Lecture notes: what makes a binder better against ribonuclease H

The target is ribonuclease H, and the binder is a small designed protein of 94 residues.

Target sequence: MSRLEVFTDGAFSSSRDTGGVGVVFVIDGEKAYEFSKMIPNTTNNKCELLAVIYALNAVSRKIESLTIYSDSQYVIGCATKGWKRKKNVELWNLYDKVLNKAKQFCPNIDFCWVKGHTSSSDFFSQMNNLADKLAVEASQEYETKKE
Starting binder sequence: MKEEIIKLEEKIADIIEKKLGKRPTIDVNLIAENGGEKVDLVFVSVTFERSSEPLFSFPLLSRNPDELLADLREGKFDKEFKSGLKMVDIMYPR

Predicted structure:
Amino acid sequence: MSRLEVFTDGAFSSSRDTGGVGVVFVIDGEKAYEFSKMIPNTTNNKCELLAVIYALNAVSRKIESLTIYSDSQYVIGCATKGWKRKKNVELWNLYDKVLNKAKQFCPNIDFCWVKGHTSSSDFFSQMNNLADKLAVEASQEYETKKE
Amino acid sequence: MKEEIIKLEEKIADIIEKKLGKRPTIDVNLIAENGGEKVDLVFVSVTFERSSEPLFSFPLLSRNPDELLADLREGKFDKEFKSGLKMVDIMYPR
């Protein structure tokens, strides 16, 4: 069974009113896949949560372990520290749904807060920085100019 | 589950099956944050059934069901499908 590590990040551009989701999948210690998506009409916290939902939703079969990394105090606090989920209630309901599904396949799911924007060159820092880069670049993608 | 959601799930599955030759299990989630007014996010989980092992689920994101269906028919999610199948090959090498 595989050991899955997923590095997640969200970004938001207030000048464009668009966000981005960045997700990097590491399987058995090797980078396997990366994903990014521009999210229109959103917030930074919503994008951070969507990135984690994406990671959880991917689990649909037996795996040994899942670790999800996020630099979002909002997501980590609300997911693991009992912080009240006053905003994005329906998105948190989706989070609960995909978490419960993932638990059917992986009893050991860990959420780890990570410091963003490190200058370290190790593999862990490279994957965190890649997730950030993916999210930031996605948030800067253009739709056709409205006027 | 509402009949409207079930019909949408079957329509999505039909389109994907026609494109890929395999029928997935589809789970549609409609998100409407402003007190249940207008849907502002559609999150679709696409799970293919296996030859012997379950596959990874592939999320599709859109603003509303009509946009999702149009994008799906136009092939705008084809990269997501290919990427998801690649993840399976990495996790289950031959």
């Amino acid at each position: 069974m595989s050991r899955l590590e997923v590095f997640t990040d969200g970004a938001f551009s207030s000048s464009r009113d668009t966000g981005g989701v960045g997700v990097v999948f590491v399987i058995d210690g090797e980078k396997a896949y990366e994903f990014s998506k521009m999210i229109p009409n959103t917030t930074n916290n919503k994008c951070e949560l969507l990135a984690v939902i994406y990671a959880l939703n991917a689990v649909s079969r037996k795996i040994e372990s899942l670790t999800i990394y996020s630099d979002s105090q909002y997501v980590i606090g609300c997911a693991t520290k009992g912080w009240k989920r006053k905003k994005n209630v329906e998105l948190w309901n989706l989070y609960d749904k995909v978490l419960n599904k993932a638990k059917q396949f992986c009893p050991n799911i860990d959420f780890c807060w990570v410091k963003g924007h490190t200058s370290s060159s190790d593999f862990f820092s490279q994957m965190n920085n890649l997730a950030d880069k993916l999210a930031v670049e996605a948030s800067q993608e253009y739709e056709t100019k409205k006027e | 589950m509402k009949e409207e959601i079930i019909k949408l799930e079957e329509k999505i599955a039909d389109i994907i099956e026609k494109k890929l030759g395999k029928r997935p299990t589809i789970d549609v989630n409609l998100i409407a944050e402003n007190g249940g007014e207008k849907v502002d996010l559609v999150f679709v989980s696409v799970t293919f059934e296996r030859s012997s092992e379950p596959l990874f689920s592939f999320p599709l994101l859109s603003r509303n069901p009509d946009e999702l269906l149009a994008d799906l028919r136009e092939g705008k999610f084809d990269k997501e499908f290919k990427s998801g199948l690649k993840m399976v090959d990495i996790m289950y090498p031959r």

Every structure and every effect described here is computed by a structure prediction model, not measured, and real binding may differ.

It is D27Q, E33I and L55K, made together, whose consequences are reported first: predicted binding worsens. The baseline, meaning the best design so far, therefore remains the starting design. In it, the binder's D27 on strand 1 forms a salt bridge with the target's K97, while E33, in the loop that follows, hydrogen-bonds through its side chain to the backbone of the target's V89, E90 and L91. Q27 hardly meets K97, and I33 rests against the target's K46 and L91 instead. K55, on strand 3, keeps the backbone hydrogen bond to the target's S60 that L55 made. A likely cost is the charge lost opposite K97, since glutamine is neutral, but the three substitutions cannot be separated.

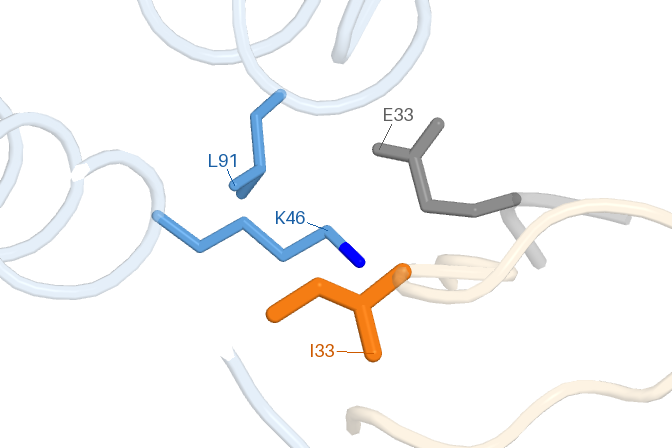
E33I, with the binder's old side chain in gray, the new one in orange, and the target's K46 and L91 in blue. In every panel, a dashed line is a polar contact in that particular model; the text counts only contacts that most of the models share.

Shown next is the binder carrying E33R alone, which underperforms the baseline in predicted binding, so E33 stays. The glutamate's side chain holds the backbone of the target's V89, E90 and L91 and lies against N88 and E90. The arginine has no lasting contact with the target. Losing those hydrogen bonds probably contributes, as a positively charged side chain cannot simply take over a glutamate's role.

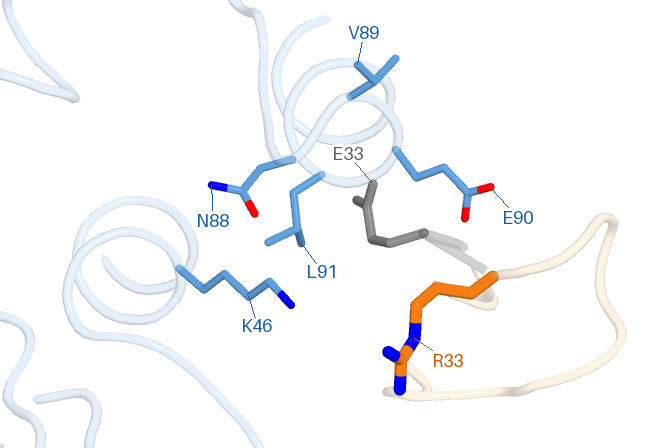
E33R, shown with the target's K46, N88, V89, E90 and L91.

If I had to sum up P59R in a word, it'd be worse, and the predicted drop is large; the baseline does not change. P59 sits on strand 3 of the binder, against the target's Y54. R59 touches more of the target, reaching Y54, N57 and A58, yet the variant is expected to bind far less well. Elsewhere, the binder's E33 loses its contacts with E90 and the backbone of V89. The likely reason is size: a long, charged side chain may crowd a spot that a compact proline fits.

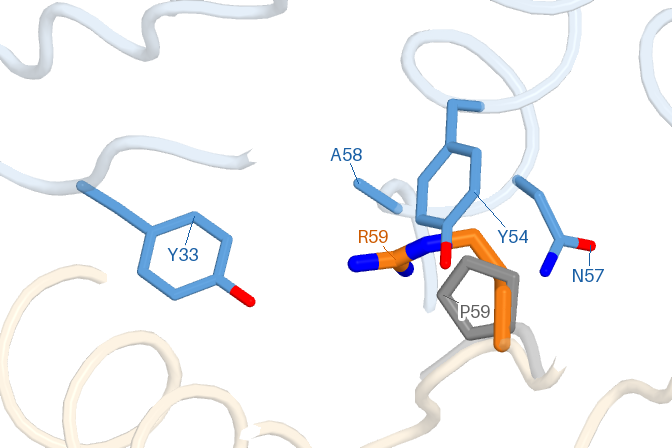
P59R, shown with the target's Y33, Y54, N57 and A58.

With A32T and L61M, the predicted hold of the binder on the target is unchanged, and neither substitution is carried forward. On strand 1, residue 32 keeps its backbone hydrogen bond to the target's E90, and the threonine side chain adds another to the same residue. On strand 3, M61 still covers the target's K37 and now reaches F35. Against these gains, E33 loses its contact with N88 and its bonds to the backbone of V89 and E90. Gains and losses may roughly cancel.

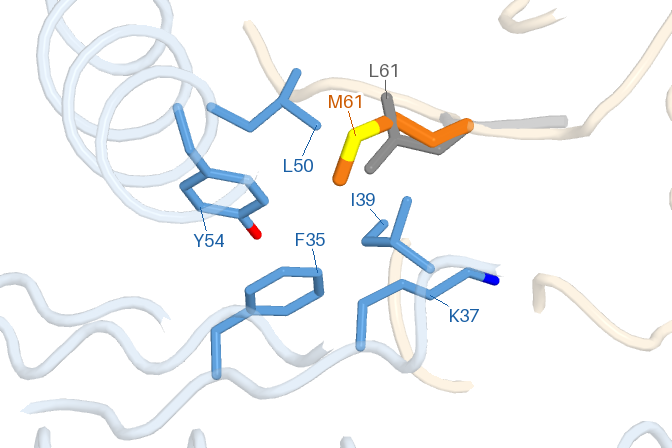
L61M, shown with the target's F35, K37, I39, L50 and Y54.

S57P, R63F and S83D together leave the predicted hold of the binder, versus the baseline, as it was, and the baseline stands. S57, on strand 3, pairs backbone to backbone with the target's A58 and also hydrogen-bonds to S60; P57 keeps only a packing contact with A58. F63 covers the target's P40, as R63 did, and adds I39. D83, on helix 3, stays against the target's Y33 and gains a hydrogen bond to it. Proline has no backbone N–H to donate, so a loss at 57 is plausible, perhaps offset by the other two.

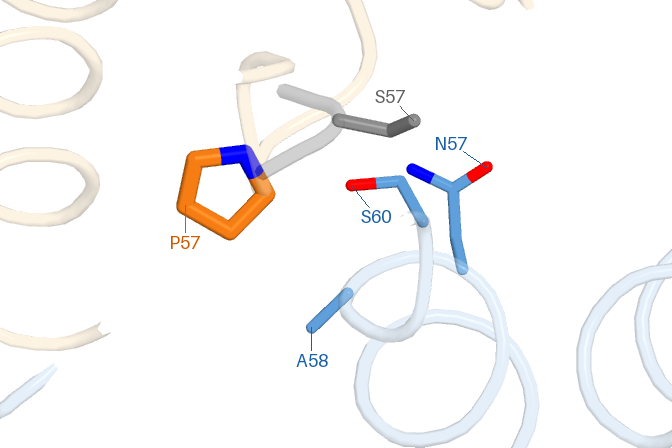
S57P, shown with the target's N57, A58 and S60.

Introduced into this binder, F43R, S45T and L55W are together a large predicted setback, and all three are dropped. In the baseline, F43 on strand 2 fills a patch made by the target's I53, N57 and L94, its neighbor S45 hydrogen-bonds to N57, and L55 bonds to S60 through its backbone. For the variant, the model cannot place the binder reliably, so its contacts can't be read. Putting a charged arginine where an aromatic ring met greasy side chains is a likely culprit, though the bulky W55 may share the blame.

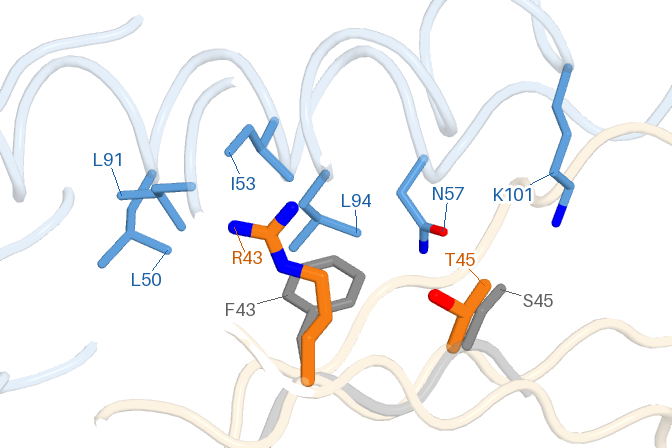
F43R and S45T, with the variant laid onto the earlier design's pose, near the target's L50, I53, N57, L91, L94 and K101.

It is A32K, E33K and L55I whose consequences come next: predicted binding holds, and the baseline is kept. K32 loses the backbone bond to the target's E90 and only grazes that residue. K33 gives up all of E33's contacts and comes near N41 only slightly. I55 trades its backbone bond to S60 for packing on R61, while the binder's I31 gains L91. So a positive charge at 33 is not always costly, at least in this company; the contacts do not show what makes up for the loss.

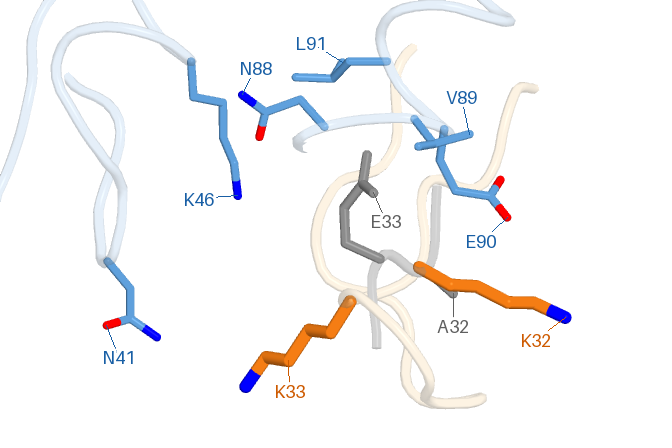
E33K and A32K, shown with the target's N41, K46, N88, V89, E90 and L91.

Shown here is the binder carrying A32E and P59F, which underperforms the baseline in predicted binding; both are left behind. E32 keeps the backbone bond to the target's E90 but brings a second negative charge close to it. F59 still covers Y54 and adds N57. Repulsion between the two acids is a plausible cost, and so is the bulk of phenylalanine at 59. The pair does not say which matters more.

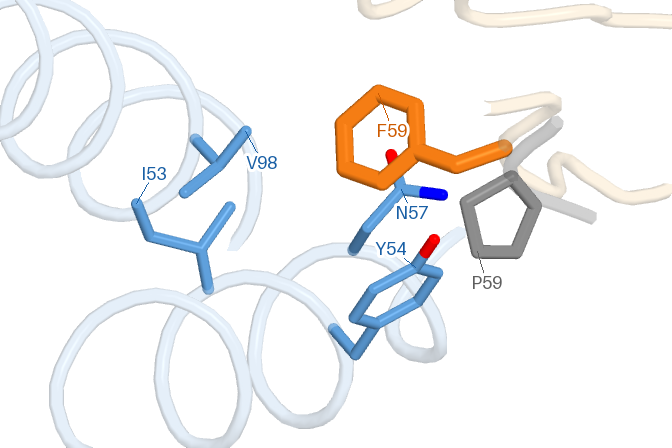
P59F, shown with the target's I53, Y54, N57 and V98.

If I had to sum up N29T, D40E and S62G in a word, it'd be neutral, as far as the predictions go, and the baseline is unchanged. On strand 1, T29 keeps N29's packing on the target's L94 but loses the hydrogen bond to K97. On strand 2, E40 forms a salt bridge with the target's K46, which D40 only brushed. Residue 62 has no steady contact with the target in either form. The new salt bridge may pay for the lost hydrogen bond.

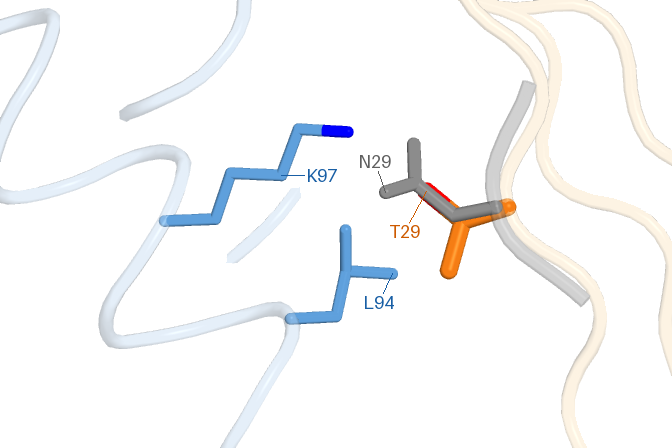
N29T, shown with the target's L94 and K97.

With A32S, the predicted hold of the binder on the target is unchanged, and A32 remains in the baseline. The backbone bond to the target's E90 survives, as it belongs to the strand and not to the side chain. E33 shifts, leaving N88 and the backbone of V89 and E90 for a salt bridge with K46. Serine is barely larger than alanine, which fits so small an effect.

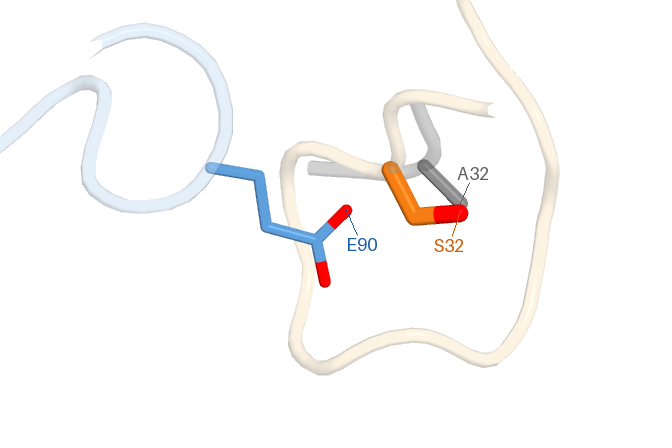
A32S, shown with the target's E90.

F56T leaves the predicted hold of the binder on the target, versus the baseline, as it was, and it is not adopted. F56, on strand 3, packs against the target's A58, whereas T56 has only a faint contact with S60. E33 also loses its hold on E90 and the backbone of V89, and moves to K46. In this baseline the ring touches just one small residue, which may be why its removal costs little.

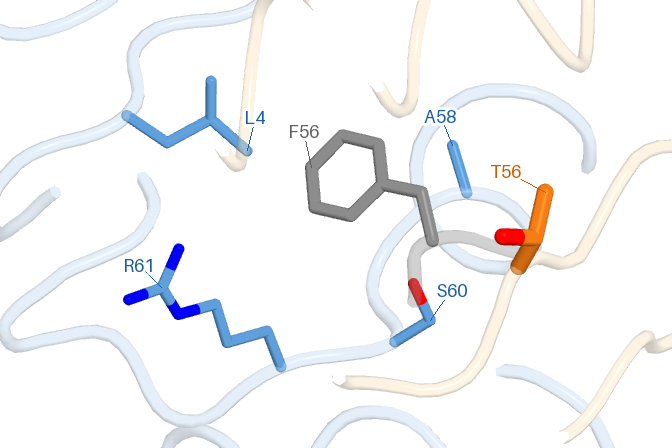
F56T, shown with the target's L4, A58, S60 and R61.

Introduced into this binder, A32L, L55M and P59G are together an improvement in predicted binding, and the variant carrying them becomes the new baseline. L32 gives up the backbone bond to the target's E90. M55 keeps its own to S60 and also covers R61. G59 barely meets Y54 and N57. Elsewhere I31 gains L91, L61 gains L50, and E80 on helix 3 gains F35, while E33 loses N88 and its bonds to the backbone of V89 and E90. Removing bulk at 59 may help the strand settle, but the credit is shared by all three.

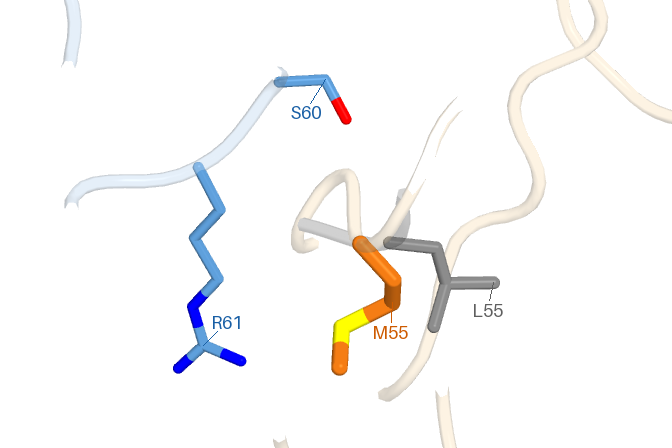
L55M, shown with the target's S60 and R61.

It is S83G whose consequences are reported now: predicted binding improves, and G83 joins the baseline. S83 rests on the target's Y33 from helix 3, and glycine, with no side chain to offer, scarcely meets it. One turn along the helix, the binder's M87 gains contact with the target's A32. Less bulk at 83 may let the helix sit a little better, and as a single substitution it earns the credit alone.

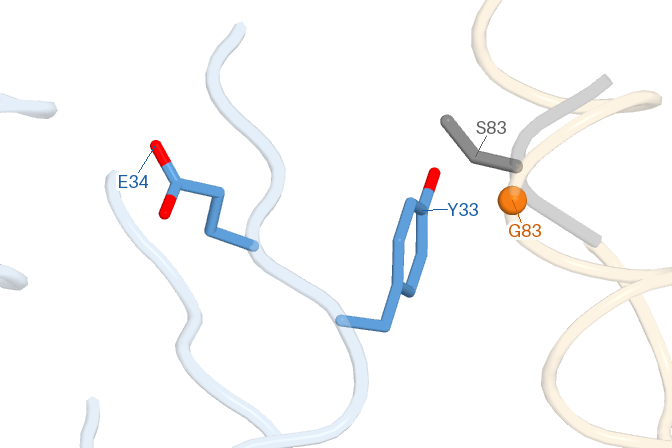
S83G, shown with the target's Y33 and E34.

Shown here is the binder carrying K22Q and F48L, which outperforms the baseline in predicted binding and replaces it. Neither position, one in a loop and one on strand 2, steadily touches the target before or after. Other contacts shift: P54 gains S60 and M91 gains R61, while E53 loses its salt bridge with R61 and L61 loses L50. These contacts do not explain the gain, nor which substitution brings it.

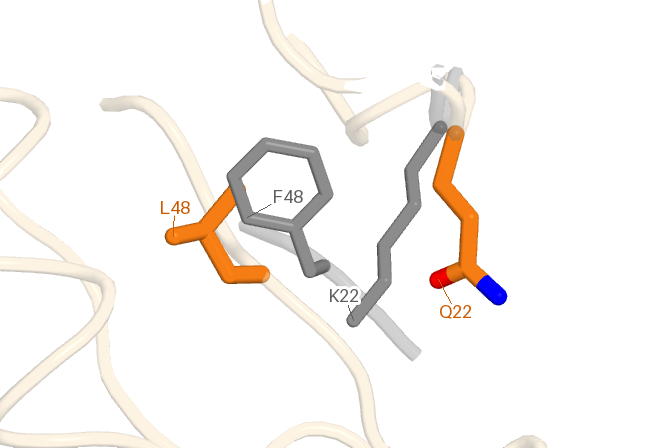
K22Q and F48L, with no target residue close enough to be drawn.

If I had to sum up F56L, E80K and G83S in a word, it'd be worse, by a wide predicted margin, so the baseline holds. In this baseline F56 covers the target's F25 and A58 and bonds to S60 through its backbone; L56 keeps only A58. K80 still lies on F35, and S83 is back against Y33. M55 also loses R61. A smaller side chain that no longer reaches F25 is one likely cost, but three substitutions share the result.

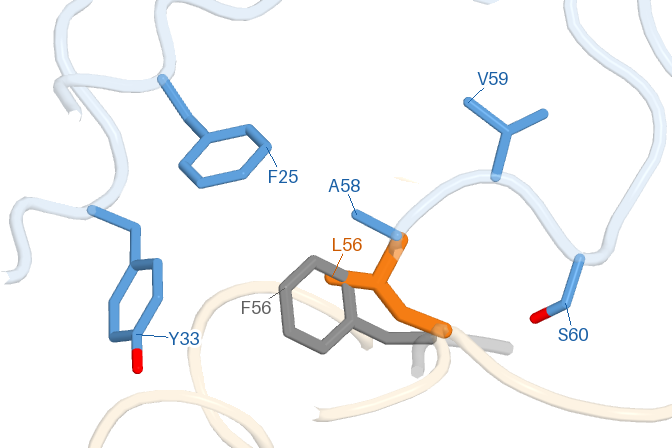
F56L, shown with the target's F25, Y33, A58, V59 and S60.

With F56N, the hold of the binder on the target is predicted to loosen, and F56 stays. N56 keeps the backbone bond to S60 but loses both F25 and A58, and the neighboring S57 loses its backbone pairing with A58. Here the substitution stands alone, and the likely reason is that a small polar side chain cannot replace an aromatic ring against F25.

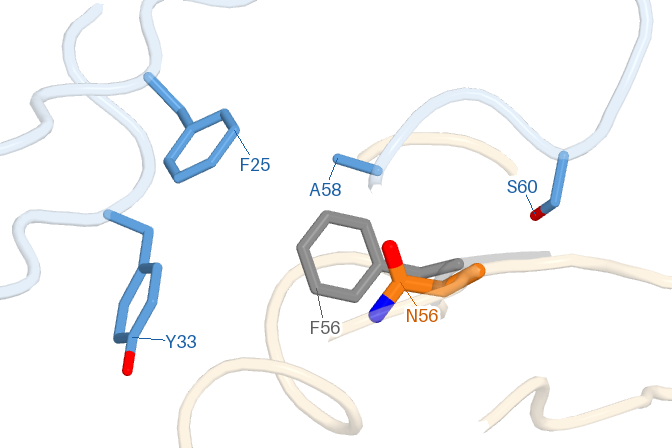
F56N, shown with the target's F25, Y33, A58 and S60.

The best design overall is therefore the one carrying A32L, L55M, P59G, S83G, K22Q and F48L, predicted to bind far better than the start.

Final binder sequence: MKEEIIKLEEKIADIIEKKLGQRPTIDVNLILENGGEKVDLVFVSVTLERSSEPMFSFGLLSRNPDELLADLREGKFDKEFKGGLKMVDIMYPR

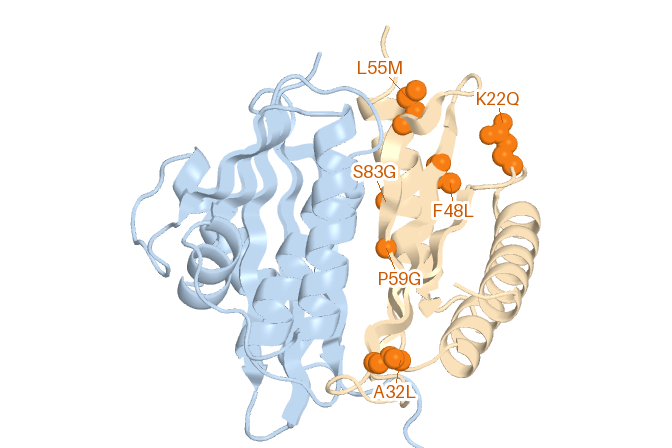
The whole final complex, target in pale blue and binder in pale orange, with the side chains that differ from the start as orange spheres.

What, then, do the predictions favor against this target? On strand 1, they favor an acid at 27 facing the target's K97, and a greasy I31 over L91 and L94. On strand 2, they favor an aromatic F43 in the patch formed by I53, Y54, N57 and L94, and an acid at 40 near K46. On strand 3, F56 suits F25 and A58: its loss costs little in the early baseline but more in the later one, where it reaches F25. M55 over R61 looks useful, though it came with other changes. On helix 3, M87 covers F25, I27, A32 and Y33, and position 83 does best with glycine.

As for what to avoid, bulk at 59 is the clearest case: arginine alone is far worse, phenylalanine is worse in a pair, and glycine belongs to an improved set. An arginine at 43 is a poor bet, as is an acid at 32 beside E90, though neither was tested alone. Position 33 stays open, since arginine alone hurts, lysine in company does not, and the final design does without most of the glutamate's early contacts.